# A minibinder for Hsp20

The target is the heat-shock protein Hsp20 from Acidobacteriota.

Target sequence: MSRKRVLIRRYAGEVKYRRPSGPLWEPAADIYKTSEGWVIKLDLAGVRPDDLEVLIVGDELIVRGVRRDSFINEGWSYYQLEITYSRFERAISIPCDWTQACIRSESREGWLIVHITCDK

Starting binder: HIDVDKLKIEYVLIPNVEENEDEDGITYTHRYNVGVRDADGKILLFIVTVETDDINGLTLKKLLNLIKKFLSAGYGIGEEAEIEADDDQ

Predicted complex (target, then binder):
Amino acid sequence: MSRKRVLIRRYAGEVKYRRPSGPLWEPAADIYKTSEGWVIKLDLAGVRPDDLEVLIVGDELIVRGVRRDSFINEGWSYYQLEITYSRFERAISIPCDWTQACIRSESREGWLIVHITCDK
Amino acid sequence: HIDVDKLKIEYVLIPNVEENEDEDGITYTHRYNVGVRDADGKILLFIVTVETDDINGLTLKKLLNLIKKFLSAGYGIGEEAEIEADDDQ
Repeated sequence: MSRKRVLIRRYAGEVKYRRPSGPLWEPAADIYKTSEGWVIKLDLAGVRPDDLEVLIVGDELIVRGVRRDSFINEGWSYYQLEITYSRFERAISIPCDWTQACIRSESREGWLIVHITCDK
Repeated sequence: HIDVDKLKIEYVLIPNVEENEDEDGITYTHRYNVGVRDADGKILLFIVTVETDDINGLTLKKLLNLIKKFLSAGYGIGEEAEIEADDDQ
């Protein structure tokens, strides 16, 4: 028998959906169709968990955040810089009724992996 | 008060799933941050924490139904309660 414990807390406040400003980068994404639904893998190397959001808005999965350059050293001169450190956003639509889907995410080795269990 | 039949999920923030392991197996913690729009257009804010042996967690429909139960039980802002799930779906 599955064990399930559900705790709900209601809080005051207003969560603002903020439009990105400044340059954006768009993480590369692979999308896989599976027997149970979909798997989405995004390349988010160097993105900290606190700087990353995965959310459903309407009929889209939105992955957004910021990649910060914490490797900066005051004594260094920059010779060549190719890695983008800015805000990012990726919106993904798949043929799935989100209300009937289970969605979870996991991070490993700089990948964000979003699992969607969906029969439709 | 709140007409639970008119509630709609406005957004769900989906965090990473936390895995816990003991002698009896693996359990998972899913933490959902949910914004729910009421009939007046106001956004109600919830954190739904699910501890389960199901790595997939809950559907968005089930999340909304549990929030409806929380509100129908009379819990308000600043309050936290364990809510009985009706089934594994």

All structures here are computed, and every effect on binding is judged from a model's rating of the interface, not from measurement.

## The paired strands

The first variant combines V12->T, F70->M and G78->K. Binder V12 and G78 make backbone hydrogen bonds with target I56 and R10, respectively, while helix residue F70 packs against target I8 and R10. The variant scores far below the starting design, which remains the baseline. No reliable binding pose emerges, so the cause cannot be traced to any one swap.

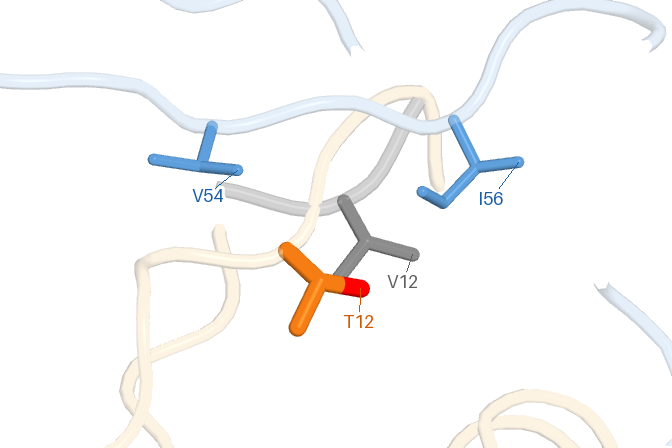
V12->T near target V54 and I56, with the old side chain gray, the new one orange and target residues blue. These views use one predicted model apiece and draw its polar contacts as dashes; only those that persist from model to model count as bonds in the text.

Next come L13->V and L45->N. In the binder's first strand, L13 touches target E53 and L55; in its fourth, L45 pairs with target Y11 and rests against G13. This variant comes out ahead in the prediction and becomes the baseline. Both positions keep their contacts, and N45 adds a hydrogen bond to the target's G13 backbone. An amide plausibly suits that loop better than leucine, though V13 may contribute too.

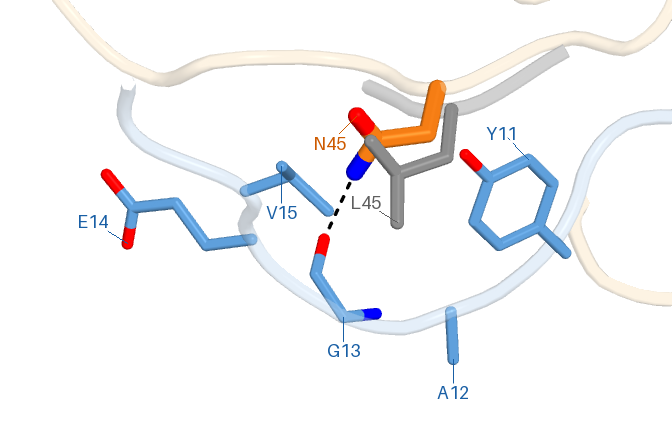
L45->N beside target Y11 through V15.

## Around target R104 and K16

N56->D and I77->M alter binder loops. N56 touches target C102 and hydrogen-bonds to R104, while I77 lies against target R10 and A12. The prediction is essentially unchanged, and the baseline stays. D56 forms salt bridges with target R104 and K120 but also approaches E36, so attraction and repulsion may cancel. M77 adds contact with target Y11.

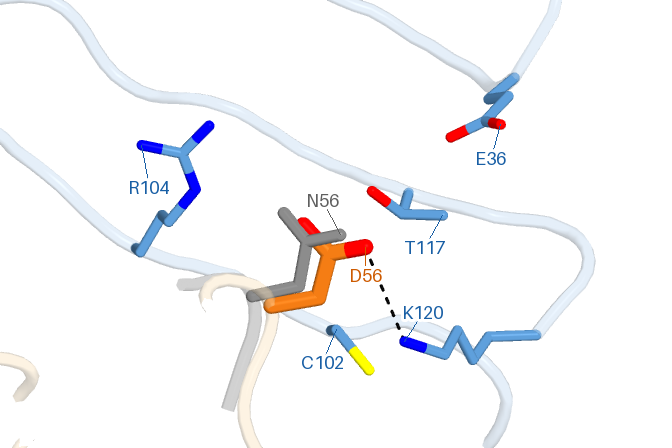
N56->D among target E36, C102, R104 and K120.

Y11->E, I47->D and K61->R follow. Binder Y11 only grazes the target around V15 and I56, I47 pairs with target R9 and packs against its Y11, and helix residue K61 bonds to target T99 through the backbone. The combination is expected to enhance affinity and is carried forward. E11 packs against target V15 and K16 and hydrogen-bonds to the backbone of K16 and Y17. D47 adds a salt bridge to target R9, and R61 keeps the backbone bond. The acids appear well matched to this basic stretch, although their effects are not separated.

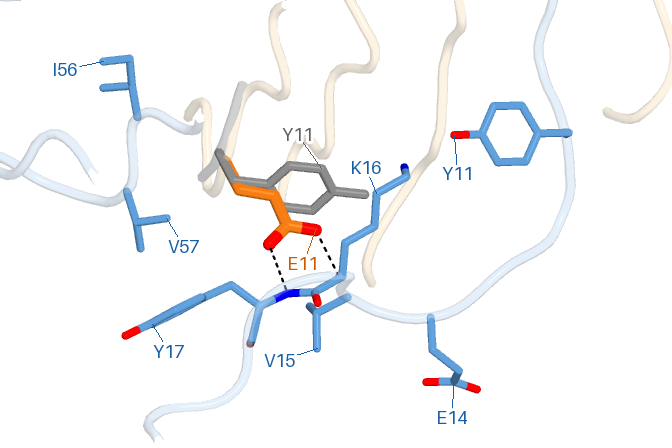
Y11->E near target V15, K16 and Y17.

The next variant carries N45->D and L71->K. Binder N45 hydrogen-bonds to the backbone of target G13, and helix residue L71 touches target R10. It scores below the baseline and is dropped. D45 trades that hydrogen bond for a salt bridge with target K16, K71 puts positive charge beside target R10, and binder D47 loses its salt bridge. Either the repulsion or the rearranged polar contacts could explain the decline.

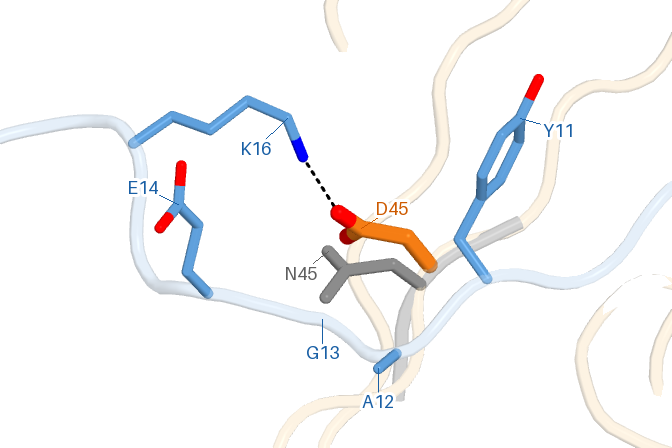
N45->D near target Y11, G13 and K16.

## Along the target's first strand

E51->G and E79->Y change strand residues whose backbones pair with target R5 and R10, respectively; E51 also forms a salt bridge with that R5. The variant comes out level, leaving the baseline in place. Both backbone pairings survive while the salt bridge disappears, suggesting that the main chain matters most here.

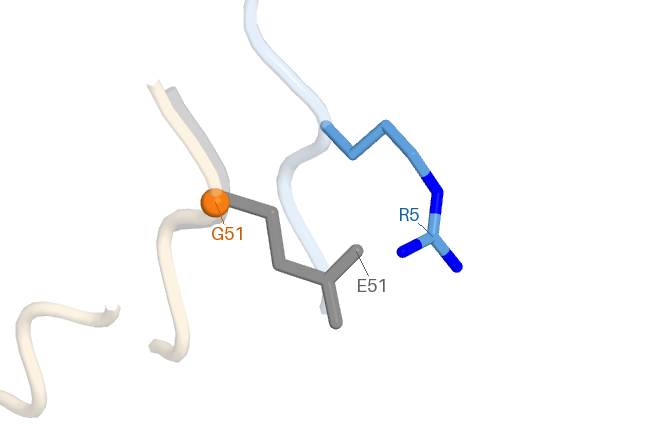
E51->G opposite target R5.

E11->Q and E82->P replace the binder glutamates that engage, respectively, the target's K16 and Y17 backbone and its R5 side chain. These swaps are expected to reduce affinity and are not kept. Q11 loses the hydrogen bonds, and P82 merely brushes target V6 and L7. A neutral amide may hold the loop less well than a carboxylate, while proline removes a salt bridge and may distort the strand.

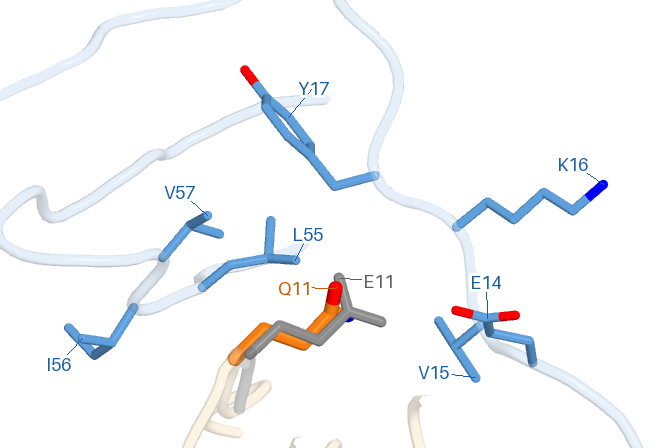
E11->Q near target V15, K16 and Y17.

With D47->I and V50->S, the binder changes at its salt bridge to target R9 and its contact with target V6. The prediction hardly moves, so the baseline stands. I47 keeps the backbone pairing and the packing against target Y11, and S50 still touches V6, though binder E51 loses its backbone bond. The salt bridge at position 47 therefore looks dispensable.

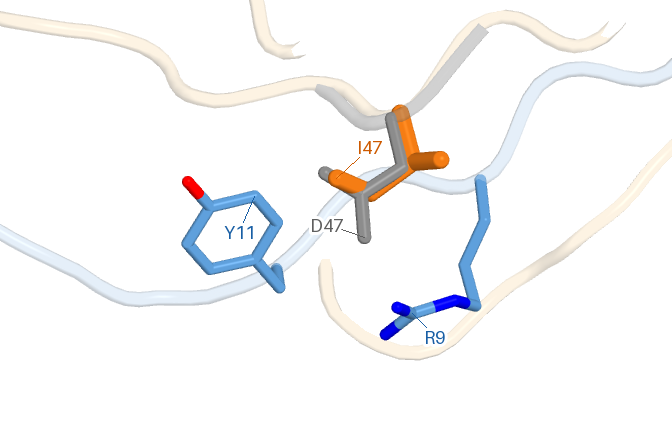
D47->I beside target R9 and Y11.

E10->K accompanies E82->H. Binder E10 only skims target V15 and I56 through G58, whereas E82 forms a salt bridge with target R5. The variant comes out behind in the prediction and is set aside. K10 remains peripheral, and H82 packs against target L7 without the salt bridge. That loss may matter, as may making the binder less negative against a basic partner.

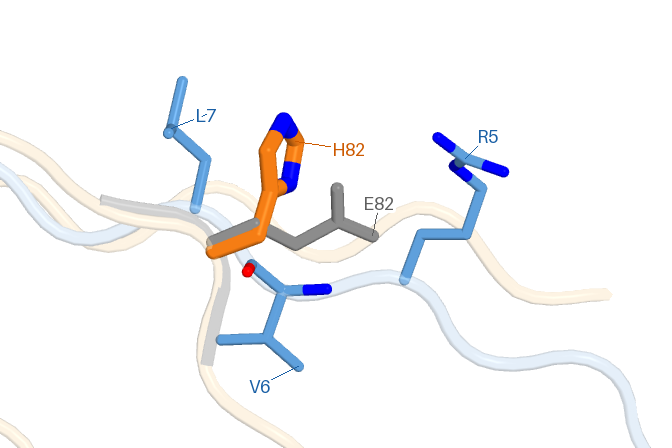
E82->H near target R5, V6 and L7.

Next are E10->R, L44->I and D47->S. Binder E10 makes little contact, L44 grazes target R10, and D47 engages target R9 and Y11. The result scores far below the baseline, which is retained. R10 of the binder stays marginal, I44 packs against the target's R10, and S47 keeps the pairing without the salt bridge. Since isoleucine is tolerated at 47, that missing bridge is unlikely to be the whole cause. The shift toward positive charge may contribute, but the contacts do not explain so large a drop.

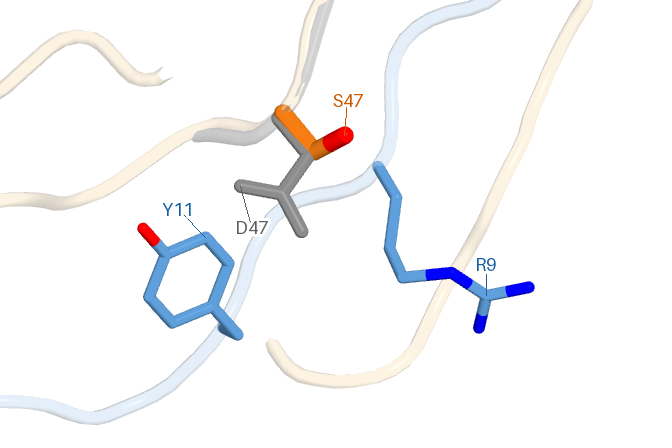
D47->S beside target R9 and Y11.

E51->W and E80->D act on the binder's salt bridge to target R5 and its packing against target L7 and R9. Predicted affinity is about the same, and neither swap is adopted. W51 lies across target R5 and L7, while D80 preserves the old contacts. The added aromatic surface seems to offer no net advantage.

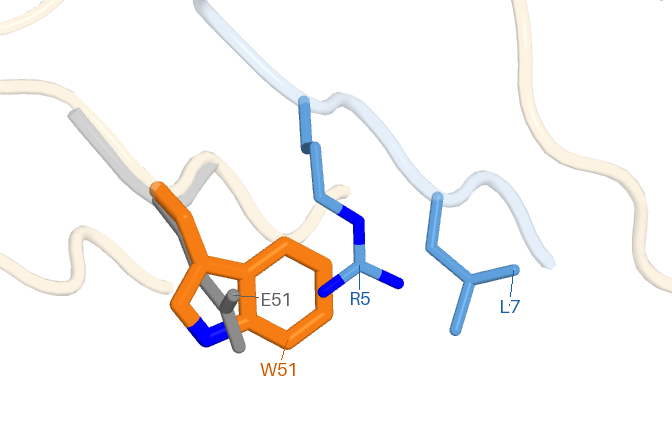
E51->W against target R5 and L7.

E51->L then appears with I55->V. Binder E51 pairs and forms a salt bridge with target R5, and loop residue I55 rests on target R104. This variant scores on a par with the baseline, which stays. L51 retains only the pairing; V55 keeps the packing and adds a backbone hydrogen bond to target R104. Position 51 apparently accepts very different side chains.

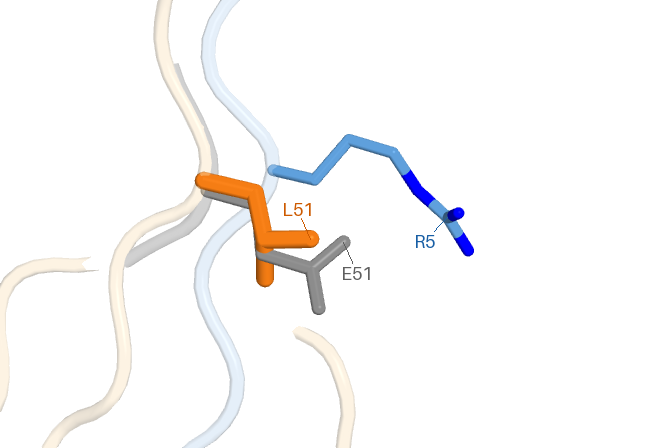
E51->L opposite target R5.

D47->A and I55->E change the binder residues facing target R9 and Y11, and target R104, respectively. The pair is expected to reduce affinity and is discarded. A47 gives up a salt bridge, while E55 gains one with target R104. Elsewhere, binder E11 loses its bond to the target's K16 backbone, and binder R37 approaches that lysine's like charge. The disturbed loop contacts may outweigh the new ion pair.

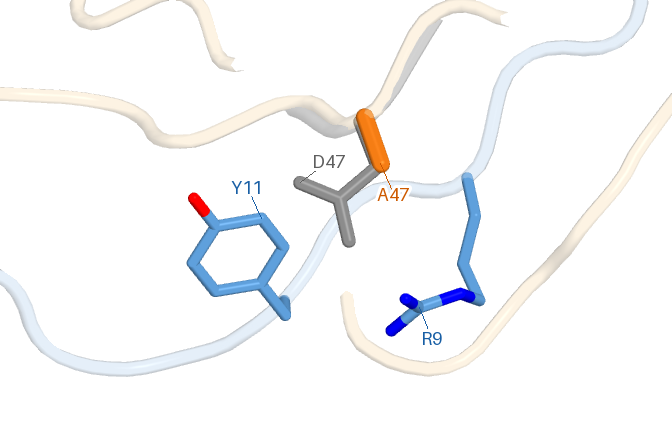
D47->A beside target R9 and Y11.

## From target T99 to S107

P15->F comes with R61->A. Binder P15, in the first strand, lightly contacts target S105, and R61 bonds to target T99 through its backbone. The variant comes out ahead in the prediction and becomes the new baseline. Neither position changes its contacts, but binder I14 gains packing against target V54 and R104, and binder L60 against target I103. The benefit may be indirect, through better seating of these hydrophobic neighbors.

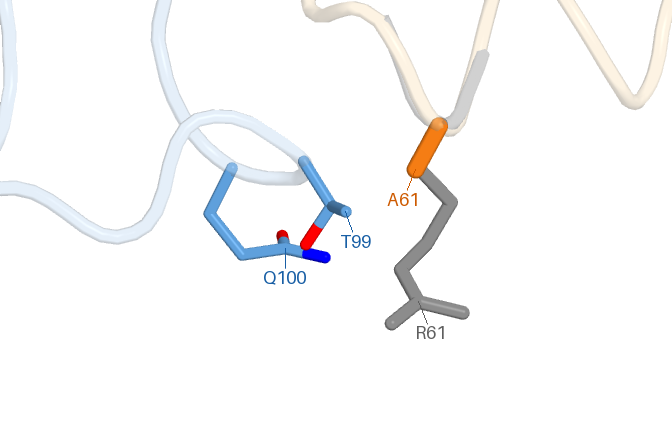
R61->A near target T99 and Q100.

N16->V and T59->I alter binder loops. N16 hydrogen-bonds to target S105, S107 and the E106 backbone, while T59 touches target Q100 and A101. This variant scores below the baseline and goes no further. V16 still packs but loses the hydrogen bonds, which its side chain cannot make, a likely cost. I59 now touches target Q100 and C102, and binder I14 loses packing.

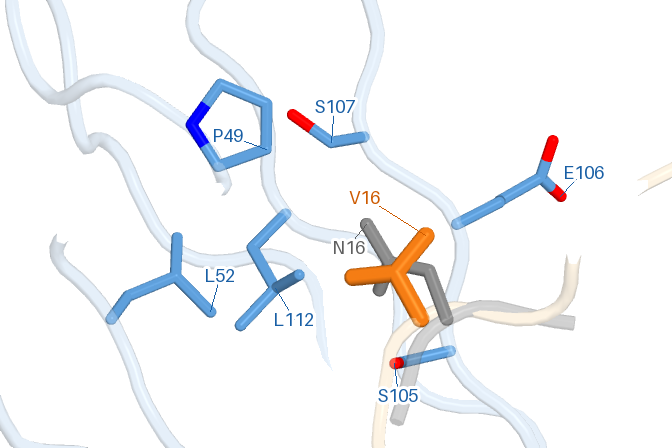
N16->V beside target S105, E106 and S107.

F15->M, R37->Q and I55->Q replace binder residues that graze target S105, graze target V15 and pack against target R104, respectively. The variant falls behind in the prediction, and the baseline holds. M15 and Q55 keep similar contacts, while Q37 has no persistent partner. Binder I14 shifts from target V54 and R104 toward I56, which may be the cost, though no single swap can be blamed.

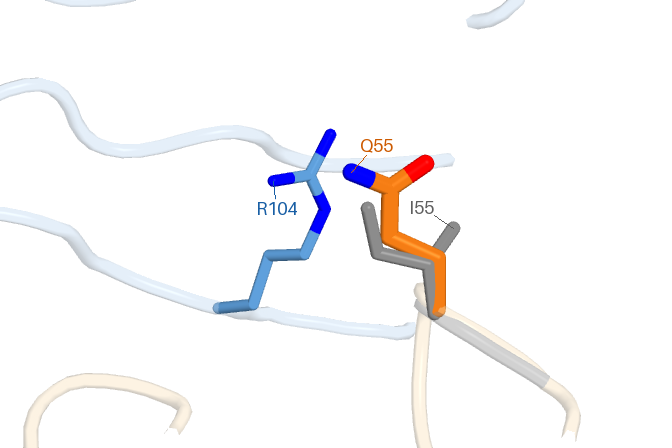
I55->Q against target R104.

## The interface as a whole

The best design carries Y11->E, L13->V, P15->F, L45->N, I47->D and K61->A, the last by way of arginine. It scores far above the starting binder, with a confidently predicted interface.

Final binder: HIDVDKLKIEEVVIFNVEENEDEDGITYTHRYNVGVRDADGKILNFDVTVETDDINGLTLAKLLNLIKKFLSAGYGIGEEAEIEADDDQ

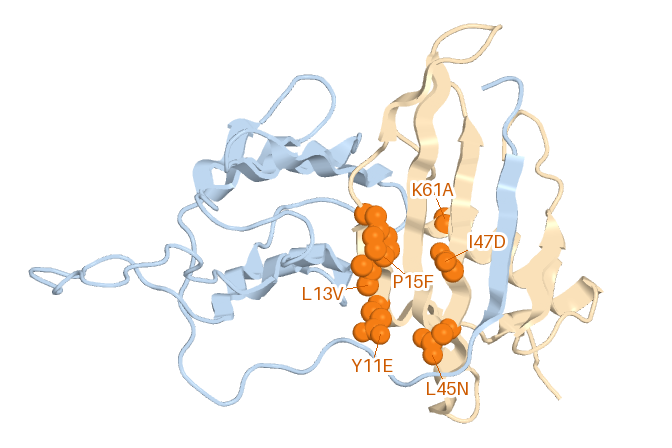
The final complex, with the target pale blue, the binder pale orange and side chains that differ from the start as orange spheres.

The predictions favor a binder built on backbone pairing. Binder positions 45 to 51 and 78 to 83 flank the target's first strand, while 12, 14 and 17 pair with target I56, V54 and S105. Hydrophobic side chains accompany that framework: binder I14 and L60 near target I103, and F46, V48 and F70 against target I8.

Favored polar residues are binder E11 for the target's K16 and Y17 backbone, N45 for its G13 backbone, N16 for S105 through S107, and E82 for R5. Binder position 51 is permissive, 47 accepts aspartate or isoleucine, and 55 does best with isoleucine or valine.

The predictions disfavor variants with basic residues at binder positions 10, 71 or 78, or with alanine or serine at 47, although each was tried alongside other swaps. An extra salt bridge does not by itself ensure better predicted binding, particularly when existing hydrogen bonds are lost.